# Designing a minibinder for a bacterial dehydrogenase

Our target is 2,5-dichloro-2,5-cyclohexadiene-1,4-diol dehydrogenase.

Target sequence: MARFSGKVALVTGGTSGIGRATAVAFAKEGAQVVVSGRREKEGLAVIEEIKATGGTAIFVQADVAKEADVKRLVEETAAKFGRLDVAFNNAGVESVGPVTEVTEAEYRRVFDINVWGVLASMKYEIPVMLKTGGGAIINTSSVGGTSA

Starting binder: DEDELFERILELLEEADEPSEDFKDLQAELQGREDDDDEAREAAEEIFDKLPNEPRIESWYVFLGDIPIVIVVVKR

Predicted starting complex, target first:
């Protein structure tokens, strides 16, 4: 049963790890998927993987740390597929080193970048969802910016 | 693992389109666990404080292992 038939899913950080797995899984469940990431070659490989299983996906290169890229990414998603039902906001900045060695300023910097990326994404995602029947946003990139 | 995460995401997304009593019970259970990780709670609260004042929006956070996840639902 295709649980997401007729749904549109946007996955940032979708070129590797859980983001890639999530994008592939949404496509297998019938969603039209927009995969985003910084590296086009890796993104296109994910698109080919999805197409090989009969799924529908496009890649949009974007850096979620840049608000203009996020705006464009969401606008292209809406323009291509006419709606946005799921946003999986998975891109972020990884912390460096153990928490015992991280300064408060460096911790705050990583935290602010990751939180801002989520907020900037939702700034454009929420209005589209309000206009196209609602949706759900899953944010994995915004919290716990340090390893412990 | 990633497979369990995806199955959970699917369950939450299906319930988020029409929230149910089971969904609210999950929120309450996960809210109780948030008291054990001040960093995750702080990050989630920063996000919640900046969401638009829109009655169709609900938000909460959950943990998958050590990974906090912030969920925002825009109701129909």
């Amino acid at each position: 049963m295709a649980r997401f038939s007729g749904k549109v899913a946007l996955v940032t950080g979708g070129t590797s790890g859980i983001g890639r797995a999530t994008a592939v899984a949404f496509a297998k469940e019938g969603a039209q998927v927009v995969v985003s990431g910084r590296r086009e070659k890796e993104g296109l490989a994910v698109i080919e993987e999805i197409k090989a299983t009969g799924g529908t996906a496009i890649f949009v290169q974007a850096d979620v740390a840049k608000e203009a890229d996020v705006k464009r990414l969401v606008e292209e998603t809406a323009a291509k597929f006419g709606r946005l039902d799921v946003a999986f906001n998975n891109a972020g900045v990884e912390s460096v080193g153990p928490v015992t060695e991280v300064t408060e300023a460096e911790y705050r910097r990583v935290f602010d970048i990751n939180v801002w990326g989520v907020l900037a994404s939702m700034k454009y995602e929420i209005p589209v969802m309000l206009k196209t029947g609602g949706g759900a946003i899953i944010n994995t990139s915004s919290v716990g910016g340090t390893s412990a | 693992d990633e497979d369990e995460l995806f199955e959970r995401i699917l369950e939450l997304l299906e319930e988020a389109d029409e929230p149910s009593e089971d969904f609210k019970d999950l929120q309450a259970e996960l809210q109780g666990r948030e008291d054990d990780d001040d960093e995750a709670r702080e990050a989630a609260e920063e996000i919640f404080d900046k969401l638009p004042n829109e009655p169709r929006i609900e938000s909460w956070y959950v943990f998958l292992g050590d990974i906090p996840i912030v969920i925002v639902v825009v109701k129909r």

None of these binders has been made or tested, so every structure and binding effect here is a prediction.

## The second strand and first helix

We begin with I71L, in the binder's second strand, where Ile71 rests against target Ile138. The binder with I71L should bind slightly more avidly than the starting design, and it becomes the current lead. Leucine only grazes target Ala136, Ile137 and Ile138, and binder Leu10 loses target Phe26, so the contacts don't explain the gain.

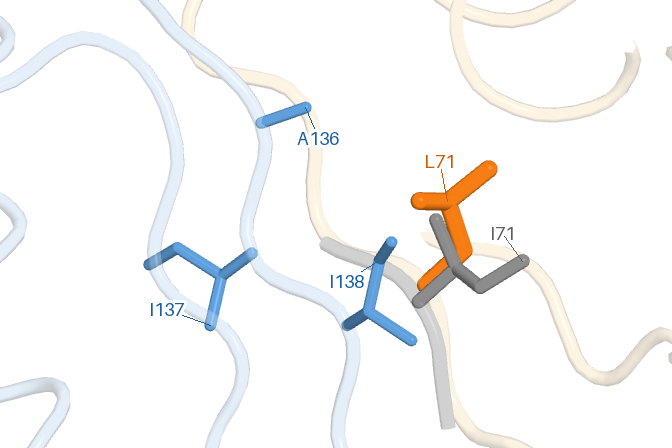
I71L beside target Ala136, Ile137 and Ile138, with the old side chain gray, the new one orange and target residues blue. Dashes in these pictures mark polar contacts in a single prediction; the discussion ignores those that don't recur across predictions.

Round 2 is E2A/E14F/I69P. In the first helix, Glu2 makes a salt bridge to target Arg20 and touches Ala21, while Glu14 brushes target Arg3. In the strand, Ile69 meets target Thr140. Think of this set as a large predicted downgrade to binding. The binder has no reliable placement. Proline lacks an amide hydrogen and may distort the strand, but two charges disappear too, so we can't assign the blame.

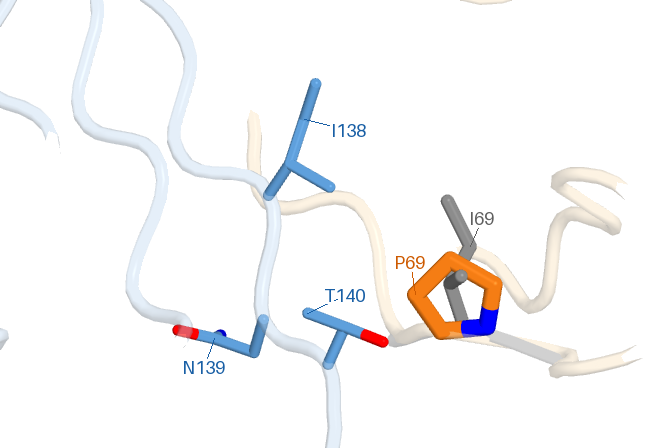
I69P with target Ile138, Asn139 and Thr140.

Next comes V70H. Binder Val70 pairs its backbone with target Asn139. The predicted effect on target engagement is a steep reduction from the current lead. Histidine keeps the pairing and hydrogen-bonds to Asn139 through its side chain, but the binder shifts and its Val72 loses target Met122. The larger, polar ring probably fits poorly here.

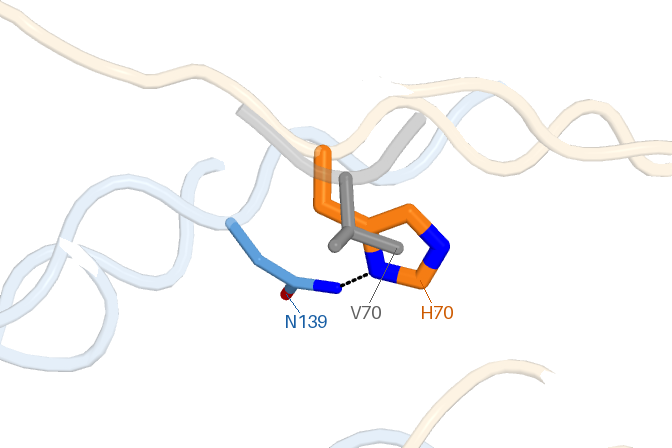
V70H with target Asn139.

Round 4, E2D/F6A/L13A, shortens three side chains in the first helix. Glu2 pairs with target Arg20, Phe6 covers target Ala25, Phe26 and Glu29, and Leu13 meets target Phe4, Phe26 and Ile138. Predicted binding afterward is about the same, and we keep the current lead. Asp2 now meets target Gly17 and Ile18, Ala6 meets Ala21 and Thr22, and Ala13 retains both phenylalanines. Binder Ile9 and Leu10 pick up contacts, which may offset the lost bulk.

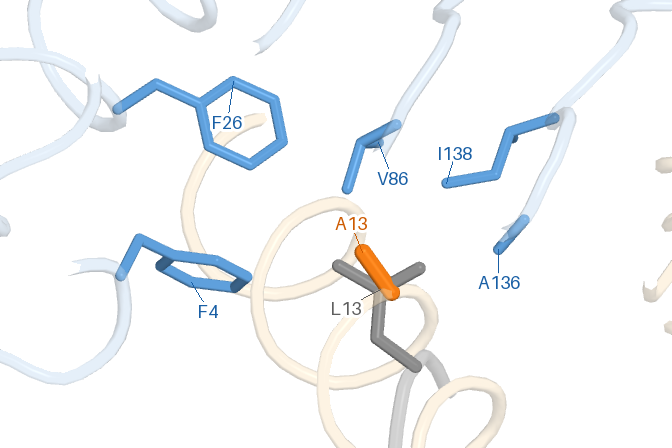
L13A among target Phe4, Phe26, Val86, Ala136 and Ile138.

## The third helix and nearby positions

Round 5 is L5V/D38P/E46I. Leu5 touches target Ile18; in the third helix, Asp38 has no lasting partner and Glu46 lies against target Val115. This set is worth a look because it is predicted to improve binding, and it becomes the current lead. Val5 keeps Ile18, Pro38 stays clear of the target, and Ile46 reaches both Phe111 and Val115. Replacing a charge on that oily surface plausibly helps, though no variant isolates it.

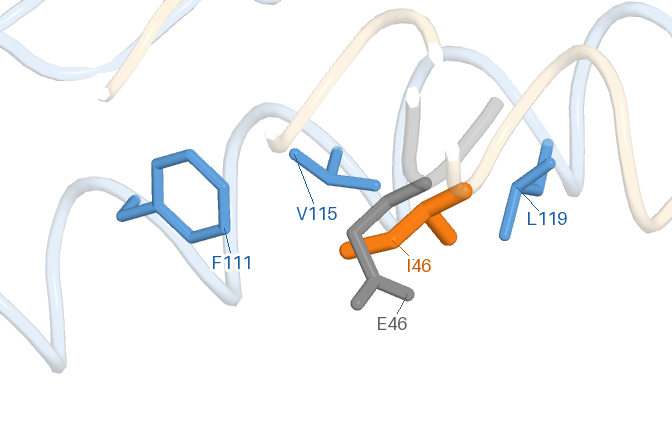
E46I with target Phe111, Val115 and Leu119.

Now we try A40V/A43I/E54K. In the third helix, Ala40 makes no consistent contact and Ala43 sits against target Phe111; Glu54, in a loop, touches target Leu130. After these substitutions, the binder is expected to show a large loss in affinity. No dependable pose emerges. The branched side chains may crowd the helix face, or the charge reversal may be responsible.

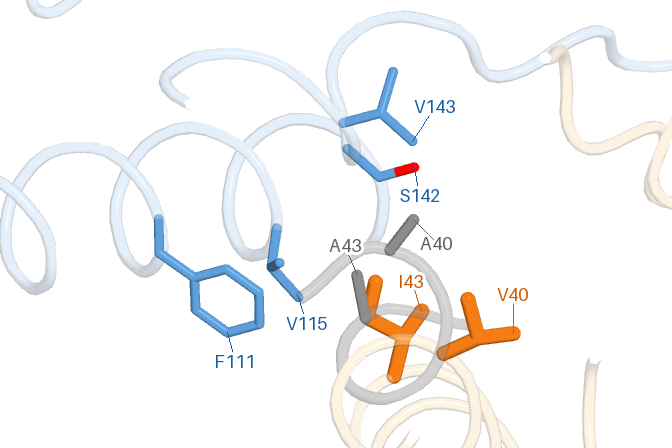
A43I and A40V, laid onto the earlier pose, with target Phe111, Val115, Ser142 and Val143.

Round 7 is E39D/E54K/P68N. Glu39 hydrogen-bonds to target Tyr107 and lies along it and Phe111. Glu54 touches target Leu130, and Pro68, in the strand, has no regular partner. This binder should bind far less avidly than the current lead. Again its placement is uncertain. E54K is common to both rounds and therefore suspect, but the shorter Asp39 might also fall short of Tyr107.

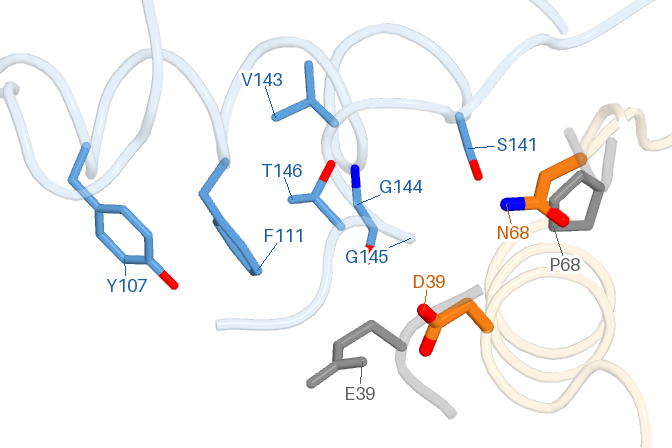
E39D and P68N with target Tyr107, Phe111, Ser141 and Val143.

Then comes P68S alone, replacing that strand proline, which has no stable hold on the target. Think of it as a predicted downgrade to binding. Serine adds backbone hydrogen bonding with target Ser141, so the contacts don't account for the loss. Perhaps proline's rigidity helps shape the strand.

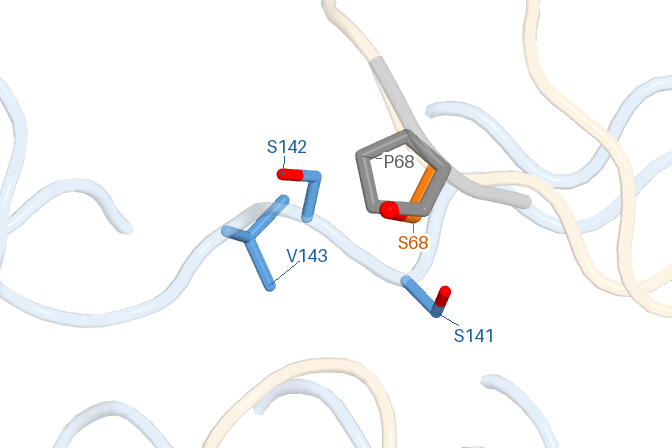
P68S with target Ser141, Ser142 and Val143.

## The two helices and the strand's far end

Round 9 is F6V/L13F/R76K. Phe6 covers target Ala25, Phe26 and Glu29, Leu13 meets target Phe4, Phe26 and Val86, and the terminal Arg76 skims target Gly133. Predicted target engagement is improved, and this becomes the current lead.

Phe13 keeps leucine's partners and extends to target Ala87, Phe88 and the stretch from Ala136 to Ile138. Val6 meets target Ala21 and Thr22, while Lys76 stays peripheral. Binder Leu10 gains target Ala25 and Phe26, and Glu7 forms a salt bridge with target Arg3. Moving the aromatic ring along the helix may fill this hydrophobic pocket better, but the credit belongs to the set.

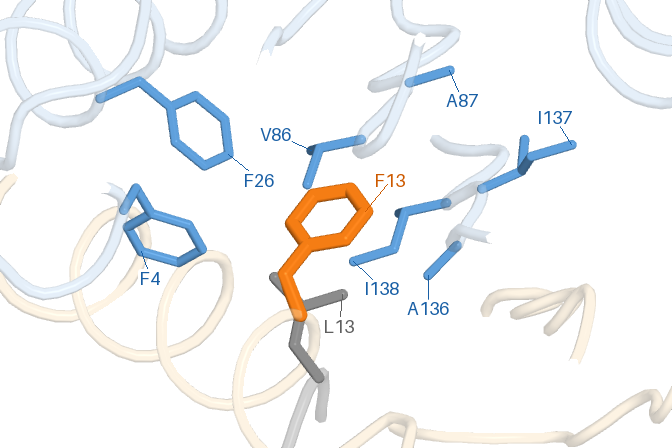
L13F among target Phe4, Phe26, Val86, Ala87 and Ala136 to Ile138.

Next is V5A/L12A/E39Y. Val5 touches target Ile18, Leu12 touches target Ile138, and Glu39 hydrogen-bonds to target Tyr107. Predicted binding afterward is much weaker. Both alanines scarcely reach their partners, and Tyr39 leaves Tyr107 and Phe111 for target Ser95. Binder Glu42 also loses its salt bridge to target Arg108, suggesting that both helices have a looser grip.

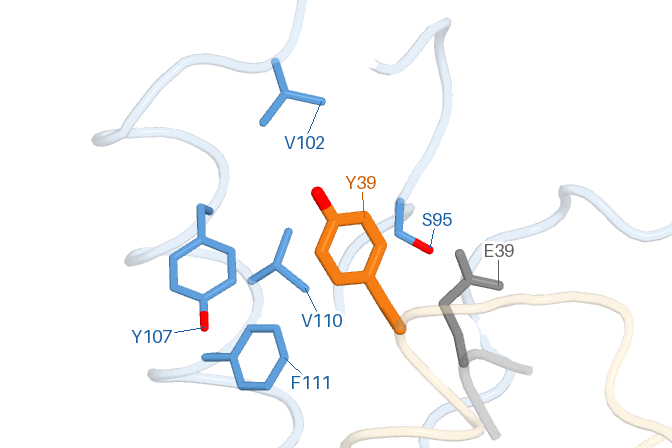
E39Y, with the old binder laid onto the new pose, near target Ser95, Tyr107 and Phe111.

Round 11 is I46F/I47V/V74A. Ile46 contacts target Phe111 and Val115, and Ile47 contacts target Val118 and Met122. Val74 pairs with target Gly135 and nestles against Met129, Leu130 and Gly134. This one is worth a look because it is predicted to impair binding severely. Phe46 trades Phe111 for target Trp116 and Leu119, and Val47 meets only Leu119. Ala74 keeps the pairing and Leu130 but loses the rest. The Arg108 salt bridge goes too. All three remain hydrophobic, so size and shape probably matter.

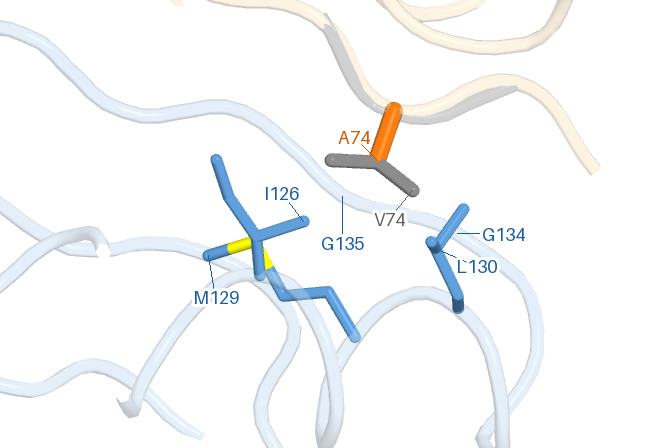
V74A with target Ile126, Met129, Leu130, Gly134 and Gly135.

Now take V6A, where Val6 sits against target Ala21 and Thr22. After V6A, the binder is expected to lose affinity relative to the current lead. Alanine keeps both partners, but binder Glu2 slips off target Ile18 and Ala21. Valine may seat the helix better in this design; alanine was tolerated in round 4, with different neighbors.

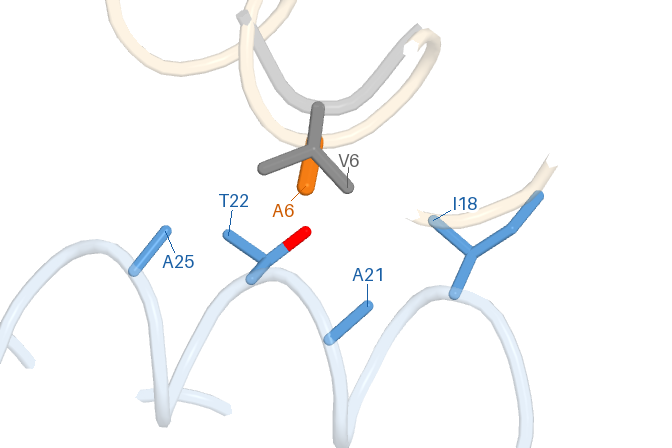
V6A with target Ile18, Ala21, Thr22 and Ala25.

## The loops and helix faces

Round 13 is D17L, in the loop after the first helix, where Asp17 has no persistent target contact. This binder should bind about as avidly as the current lead, which we keep. Leucine reaches target Phe4, Lys7, Val86 and Gly135, yet this added contact brings no clear predicted benefit.

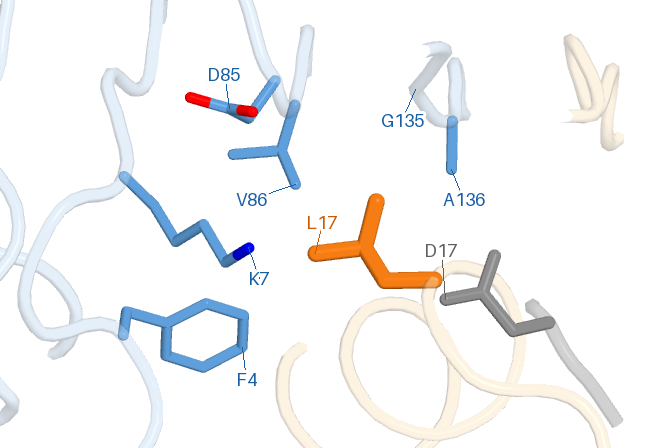
D17L with target Phe4, Lys7, Val86 and Gly135.

Next is A44L, at a third-helix alanine that doesn't regularly meet the target. Think of it as a major predicted downgrade to binding. Leucine reaches target Thr140 and Ser141, while binder Ile69 loses Thr140 and Val72 loses target Met122. The extra bulk seems to disturb the strand's fit.

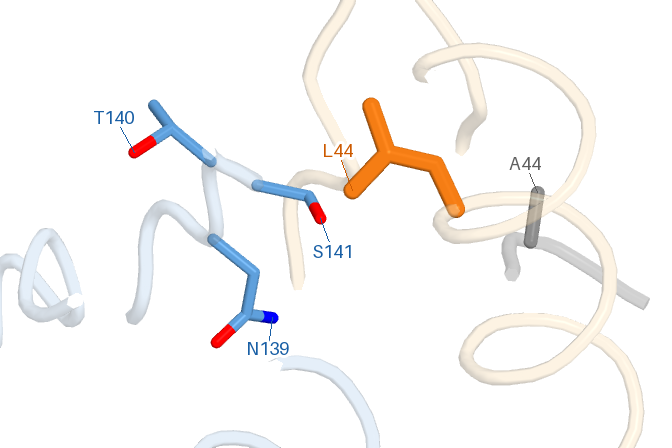
A44L with target Asn139, Thr140 and Ser141.

Round 15 is L10F/E39Y/A43L. Leu10 contacts target Arg3, Phe4, Ala25 and Phe26, Glu39 hydrogen-bonds to target Tyr107, and Ala43 meets target Phe111 and Val143. Predicted engagement is reduced relative to the current lead. Phe10 adds target Glu29, but Tyr39 finds no firm partner and Leu43 moves to target Val115 and Ser141. Binder Glu42 loses Arg108 and Phe111, so the third helix is the likelier source of trouble.

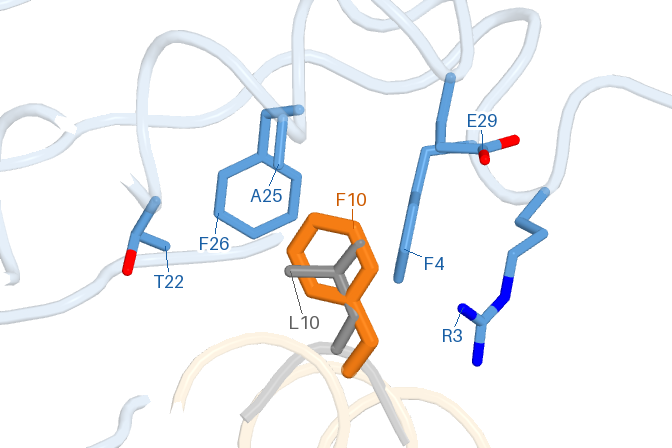
L10F with target Arg3, Phe4, Ala25, Phe26 and Glu29.

We return to P68S, now in the current lead, where Pro68 still has no settled partner. Predicted binding is again weaker. Serine hydrogen-bonds to target Ser141 and Ser142, while binder Ile69 loses target Thr140. The new bonds apparently don't make up for removing proline.

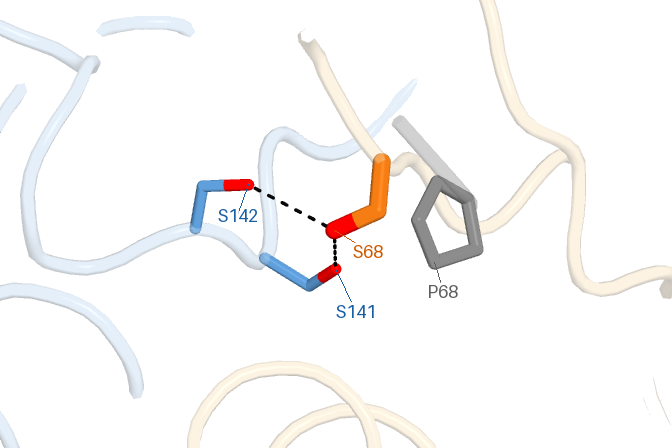
P68S with target Ser141 and Ser142.

Round 17 is S20I, at a loop serine that sits off the interface. It is worth a look because it is predicted to impair binding, and we leave it behind. Isoleucine doesn't engage the target either, though binder Ile69 swaps target Thr140 for Ile138. Any effect is presumably indirect.

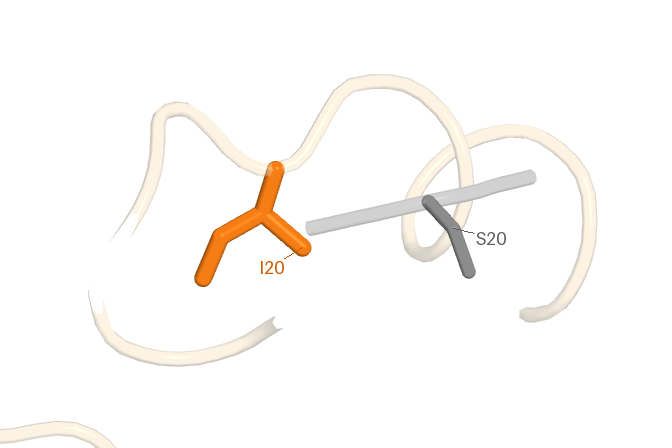
S20I, with the old binder laid onto the new pose and no target residue near enough to draw.

## What this target wants

The best design comes from round 9 and carries L5V/F6V/L13F/D38P/E46I/I71L/R76K. It is predicted to bind far better than the start, with a confidently modelled interface.

Final binder: DEDEVVERILELFEEADEPSEDFKDLQAELQGREDDDPEAREAAEIIFDKLPNEPRIESWYVFLGDIPIVLVVVKK

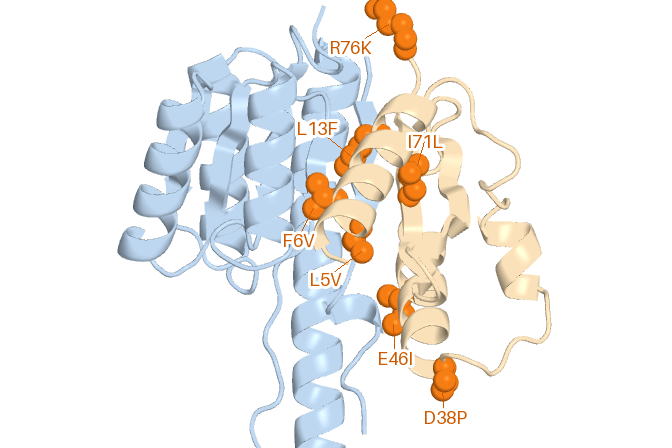
The final complex, with the target pale blue, the binder pale orange and side chains that differ from the start as orange spheres.

The predictions favor a hydrophobic strand flanked by two helices, though many side-chain preferences come from grouped substitutions. In the strand, binder Val70, Val72 and Val74 pair with target Asn139, Ile137 and Gly135, with proline preferred at 68 and, slightly, leucine at 71.

In the first helix, they favor valines at 5 and 6, leucines at 10 and 12, and Phe13 in the pocket around target Phe4, Phe26 and Ile138. In the third, they favor small residues at 43 and 44, and isoleucines at 46 and 47 along the target helix from Phe111 to Met122. Binder glutamates serve the rim: Glu2 meets target Arg20, Glu7 and Glu14 meet Arg3, Glu39 meets Tyr107, and Glu42 meets Arg108.

They argue against histidine at binder position 70, leucine at 44, serine at 68, isoleucine at 20 and trimming Val6 to alanine. More tentatively, they discourage proline at 69, lysine at 54, enlarging Ala43 and replacing Glu39. Throughout, they favor keeping the strand and helices seated over adding a contact that disturbs them.